Q: The target is an HD/PDEase domain-containing protein from Actinomycetes: MSSPHFSVSDTLGILRLAAESPYEDEAVNQLQHALQTAQQARDAGSDDVMVAAALLHDIGRAPAVLGYYGEGVHEYVGAKFCAEHISERAAYLVGQHVPAKRYLVATHPAYGDNLSAASIRSLTRQGGPMTPAEVAQFQAHEFHKDAAQLRCWDDGAKDRTAITDDLSSYEDLLYRVWSGSTSADPT

The starting minibinder is: SILALLKRLAQTVYQIKGVSDEKAELLNQLFDAAVDAIEAYENGEPENFKKALDRIFEVADKLEKLPDDDPSNAEYIRKMKEVMQLLEEVKSQ

A: All structures and binding effects here are computed, not measured.

Q: Characterise the binding outcome of p.Tyr14His in the binder.

A: Impaired binding is predicted, so the start remains the reference. In helix 1, Tyr14 lies against target Thr124, Gly127, Gly128 and Pro129, hydrogen-bonding to Gly127's backbone. The histidine design cannot be placed reliably.

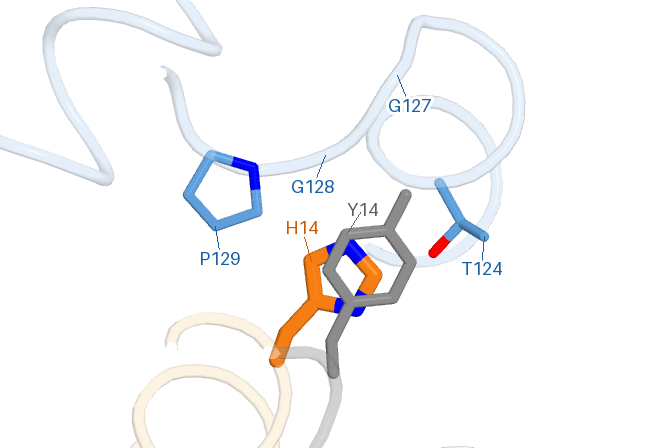
p.Tyr14His (old side chain gray, new orange) beside target Thr124, Gly127 and Pro129 (blue). The close-ups each come from a single predicted structure, whose polar contacts are dashed; some don't hold up in repeat predictions, and the text doesn't count them.

Q: p.Arg8Lys with p.Glu39Asp: keep or toss, binding-wise?

A: Toss; predicted binding worsens. Binder Arg8 forms a salt bridge with target Asp113, and Glu39, in helix 2, with target Arg121. The replacements keep their charges but may lack reach, though the pose is uncertain and neither mutation is isolated.

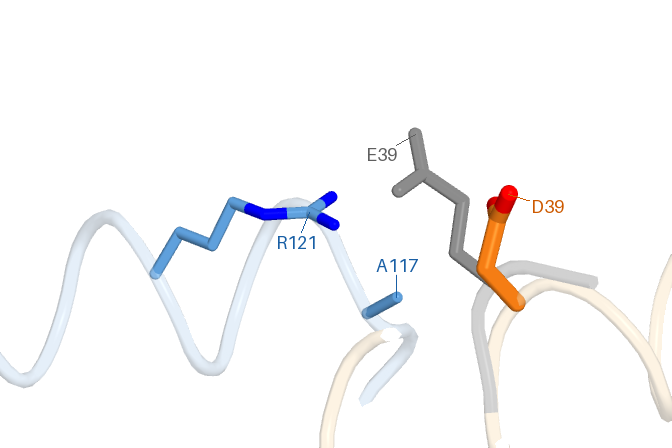
p.Glu39Asp beside target Ala117 and Arg121.

Q: How does p.Glu42Arg affect the bound state?

A: It is greatly destabilised in the model. Binder Glu42 rests on target Ser116 and Ala117, hydrogen-bonding to Ala117's backbone. Arginine yields no dependable pose, perhaps because it cannot accept that bond.

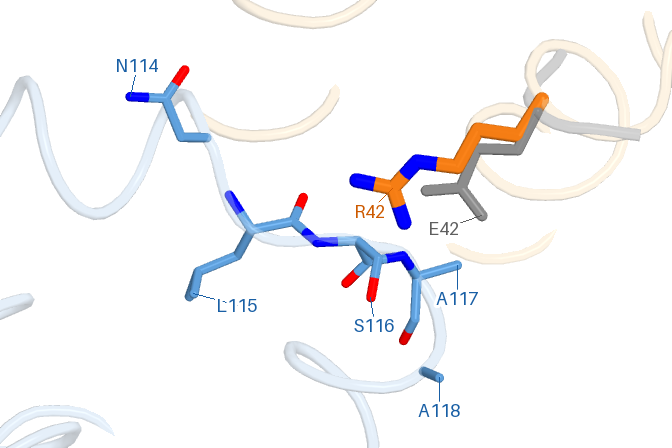
p.Glu42Arg overlaid on the reference pose, near target Ser116 and Ala117.

Q: Does p.Tyr14Ala leave binding intact?

A: Yes, and predicted binding improves, making this the reference. Alanine gives up the ring's packing and hydrogen bond and only grazes target Thr124, so the contacts don't explain the gain.

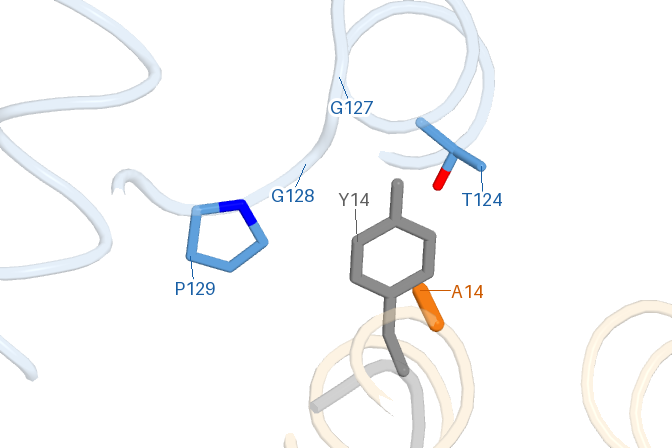
p.Tyr14Ala beside target Thr124, Gly127 and Pro129.

Q: Characterise the outcome of p.Phe31Trp.

A: Essentially unchanged predicted binding; the reference stays. In helix 2, Phe31 meets target Ile120 and Thr124. The larger ring also reaches Arg121, but binder Lys7 loses contact with Ile120, possibly cancelling the benefit.

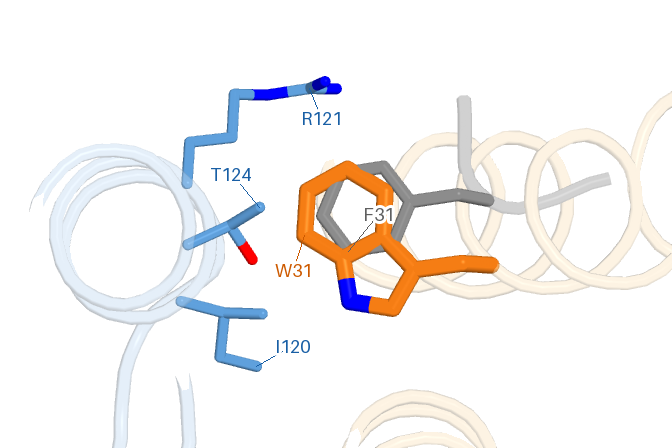
p.Phe31Trp beside target Ile120, Arg121 and Thr124.

Q: p.Gln11Phe with p.Val35Glu: keep or toss?

A: Toss; modelled binding worsens. Binder Gln11 touches target Val105 and hydrogen-bonds to Gly112's backbone; phenylalanine trades that bond for wider packing, including Leu115, Ile120 and Leu123. Binder Glu35 retains valine's contacts with target Ala117 and Arg121, adding Ile120 and a salt bridge to Arg121. These richer contacts leave the decline unexplained.

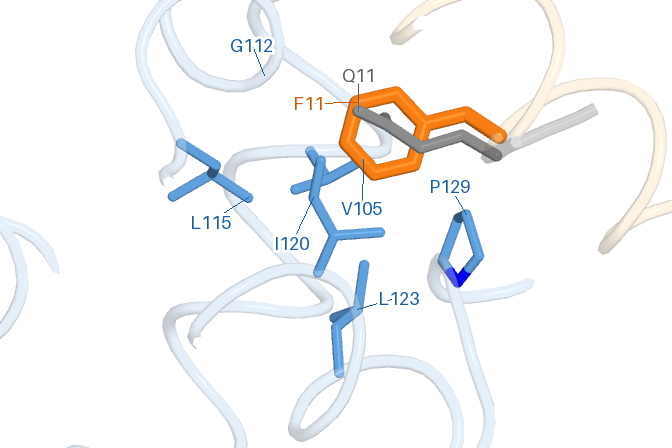
p.Gln11Phe among target Val105, Leu115, Ile120 and Leu123.

Q: What do p.Gln11His and p.Ile38Trp do to the bound state?

A: They are predicted to destabilise it severely. Binder Ile38 sits against target Ala117, where tryptophan may be too bulky, while histidine may disturb the bond to target Gly112. Without a trustworthy pose, either could be responsible.

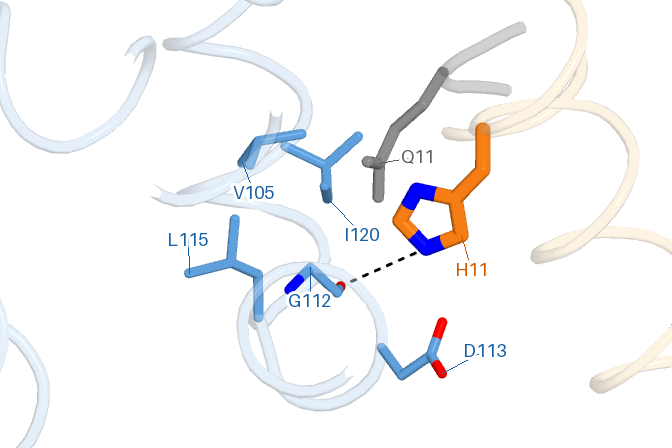
p.Gln11His near target Val105 and Gly112.

Q: Does p.Asp36Tyr leave binding intact?

A: No, it impairs predicted binding. Binder Asp36 pairs with target Arg121, and neutral tyrosine cannot form that salt bridge. This is a plausible cause, though the new arrangement is unresolved.

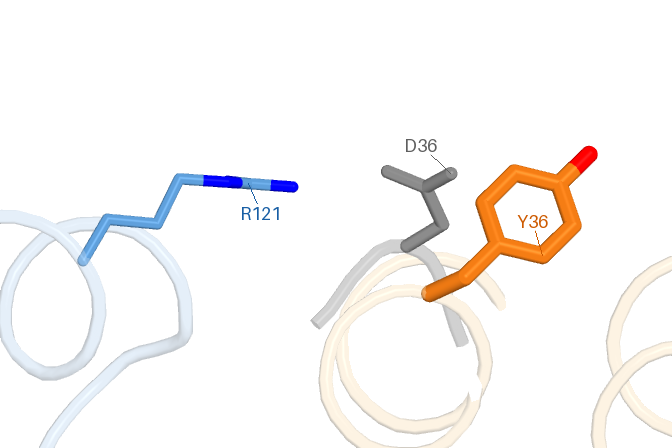
p.Asp36Tyr beside target Arg121.

Q: Characterise the outcome of p.Gln11Ile with p.Phe31Tyr.

A: Greatly improved predicted binding; both enter the reference. Binder Ile11 exchanges glutamine's hydrogen bond for a nonpolar patch of target Val105, Ile120, Leu123 and Pro129. Binder Tyr31 gains a hydrogen bond to target Thr124 but drops phenylalanine's Ile120 contact. Elsewhere, binder Ala4 meets target Asp113, and binder Val35 leaves Ala117. Both substitutions look chemically well matched, but their contributions cannot be separated.

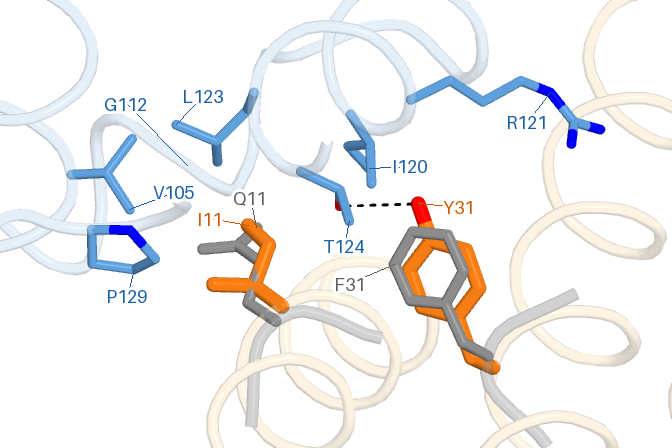
p.Gln11Ile and p.Phe31Tyr among target Val105, Ile120, Leu123 and Thr124.

Q: p.Ala4Pro with p.Lys7Tyr: keep or toss?

A: Toss; computed binding worsens, despite some added packing elsewhere. Binder Lys7 hydrogen-bonds to the backbones of target Asp113 and Leu115; tyrosine lies on Gly112, Leu115 and Ile120 without those bonds. Proline keeps alanine's Asp113 contact but might strain helix 1.

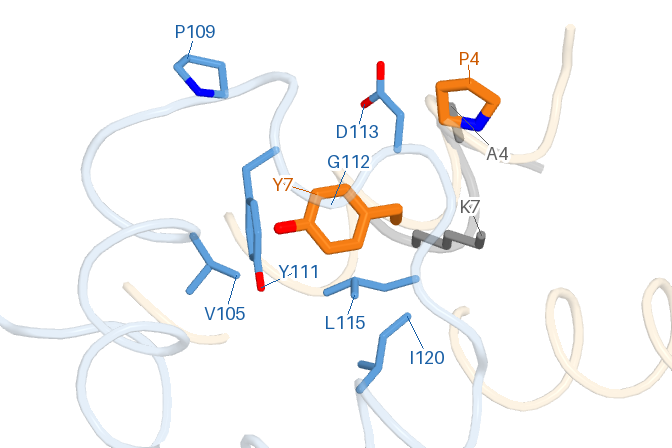
p.Ala4Pro and p.Lys7Tyr near target Gly112, Asp113 and Leu115.

Q: How do p.Ala10Gln and p.Glu39Asp affect the bound state?

A: It is strongly destabilised in the prediction, with no reliable placement. Binder Ala10 only brushes target Ile120, and glutamine might crowd that spot. Aspartate may fall short of target Arg121, but again it is not tested alone.

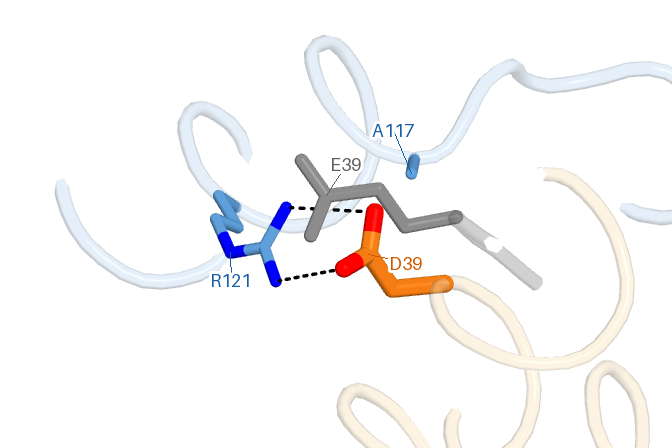
p.Glu39Asp near target Ala117 and Arg121.

Q: Does p.Ala14Leu leave binding intact?

A: Yes, and it improves modelled binding, so it joins the reference. Where alanine skimmed target Thr124, leucine reaches Pro129, taking over that contact from binder Ile11. Binder Val35 also regains target Ala117. A nonpolar side chain probably suits the proline ring.

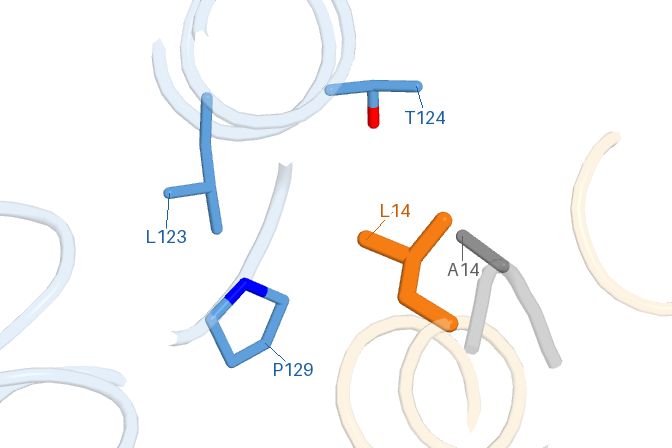
p.Ala14Leu beside target Leu123, Thr124 and Pro129.

Q: Characterise the outcome of p.Lys7Phe.

A: Impaired binding is expected. Phenylalanine covers target Asp113, Leu115 and Ile120 as lysine does, and takes over Gly112 from binder Ile11. It cannot donate lysine's hydrogen bonds to the target backbone, suggesting that packing is no substitute for them.

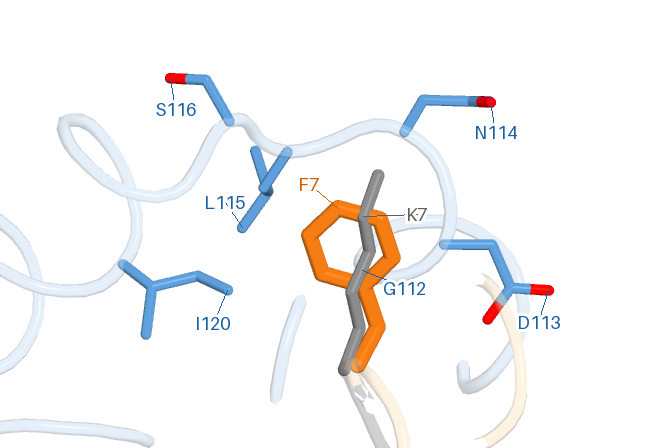
p.Lys7Phe among target Gly112, Asp113, Leu115 and Ile120.

Q: p.Leu14Tyr with p.Asp69Ser: keep or toss?

A: Either. Predicted binding is about the same, and the reference stays. Tyrosine swaps target Pro129 for Thr124, Gly127 and Gly128, hydrogen-bonding to Thr124's backbone, while binder Ile11 shifts from target Gly112 to Leu123 and Pro129. That may be an even trade. Binder position 69, in a loop, makes no lasting target contact either way.

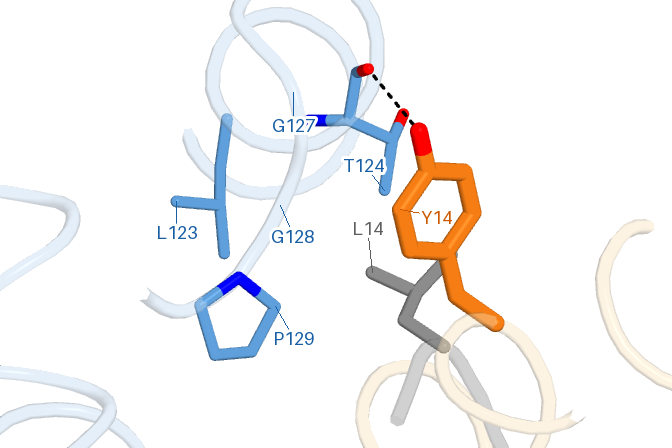
p.Leu14Tyr beside target Thr124, Gly127, Gly128 and Pro129.

Q: How would you characterise the impact of p.Gln15Trp on the bound state?

A: Its computed stability is essentially unaltered, so Gln15 stays. Tryptophan keeps glutamine's contact with target Pro129 and adds Ala106, but binder Ile11 loses target Val105, perhaps offsetting that.

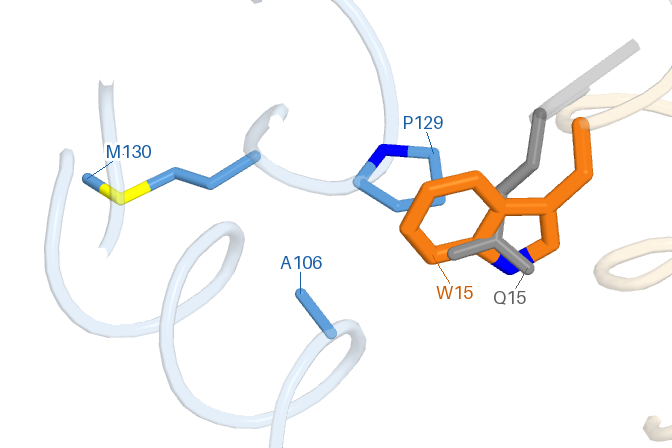
p.Gln15Trp beside target Ala106 and Pro129.

Q: Do p.Ile38Met and p.Glu42Leu leave binding intact?

A: No, predicted binding falls sharply. Binder position 38 shifts from target Ala117 to Ile120, while Leu42 scarcely reaches Ala117 and cannot hydrogen-bond to it. Binder Val35 also loses Ala117, and Asp36 its salt bridge, suggesting that helix 2 is less well seated.

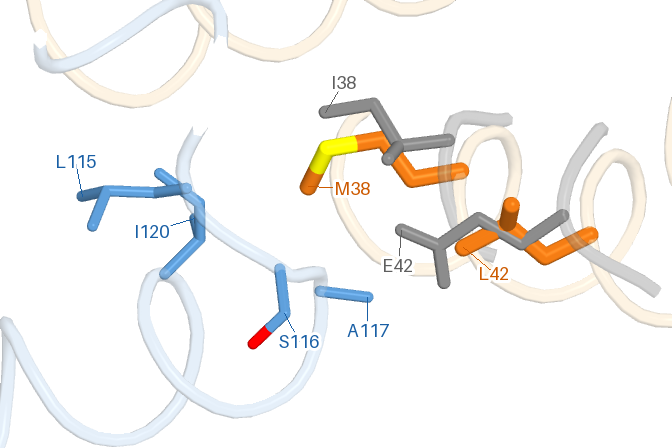
p.Ile38Met and p.Glu42Leu near target Ser116, Ala117 and Ile120.

Q: Characterise the outcome of p.Ala4Glu.

A: Little change in predicted binding; Ala4 stays. Both side chains touch target Asp113. Glutamate brings a like charge close, apparently at little net cost.

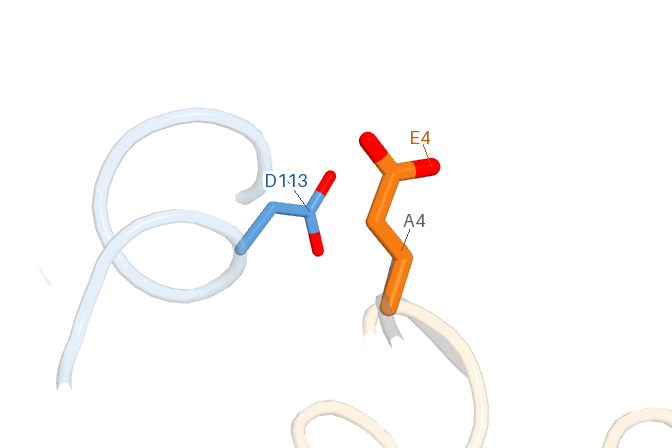
p.Ala4Glu beside target Asp113.

Q: p.Glu42Trp: keep or toss?

A: Toss; modelled binding is much worse. Tryptophan has no persistent target contact, forfeiting glutamate's hold on Ser116 and Ala117. Although binder Leu14 gains target Leu123, Tyr31 loses its bond to target Thr124 and Val35 its Ala117 contact, so the disruption seems to spread.

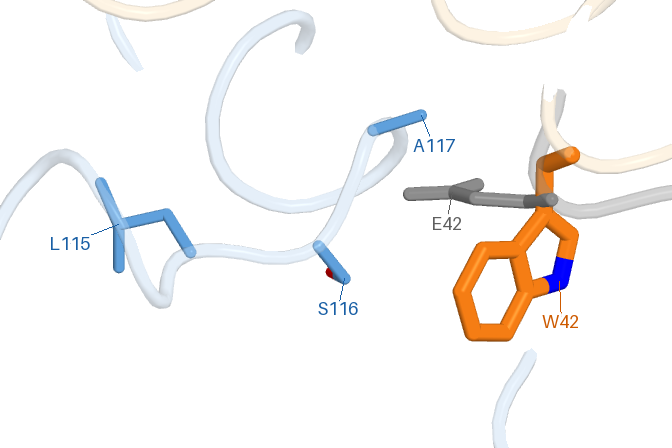
p.Glu42Trp near target Leu115, Ser116 and Ala117.

Q: Which design is best overall?

A: The one carrying p.Gln11Ile, p.Tyr14Leu and p.Phe31Tyr. Its interface is confidently modelled, and it is predicted to bind far better than the start: SILALLKRLAITVLQIKGVSDEKAELLNQLYDAAVDAIEAYENGEPENFKKALDRIFEVADKLEKLPDDDPSNAEYIRKMKEVMQLLEEVKSQ

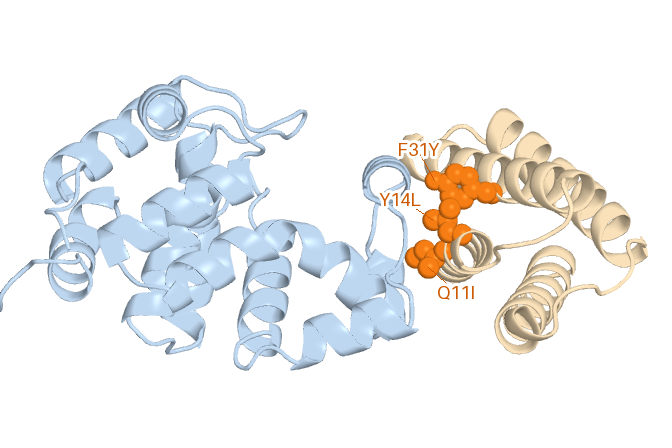
The final complex, with the target pale blue, the binder pale orange and mutated side chains as orange spheres.

Q: What does this target want from a binder?

A: On binder helix 1, the predictions favor Lys7 bonding to the target backbone, Arg8 pairing with target Asp113, and aliphatic side chains further along: Ile11 against target Val105 and Gly112, and Leu14 against Pro129. Position 14 seems to depend on context, since tyrosine trails alanine initially but matches leucine in a later design that also carries p.Asp69Ser.

On helix 2, they favor Tyr31 bonding to target Thr124, a gain seen only together with Ile11. Nonpolar Val35 and Ile38 cover target Ala117, acidic Asp36 and Glu39 pair with target Arg121, and Glu42 holds Ala117's backbone.

Above all, they argue against replacing Glu42, as every design that does so fares far worse. Aromatics at position 7 and designs that shorten or remove the salt-bridging side chains also lose ground, while tryptophan at 15 or 31 adds contact without predicted benefit.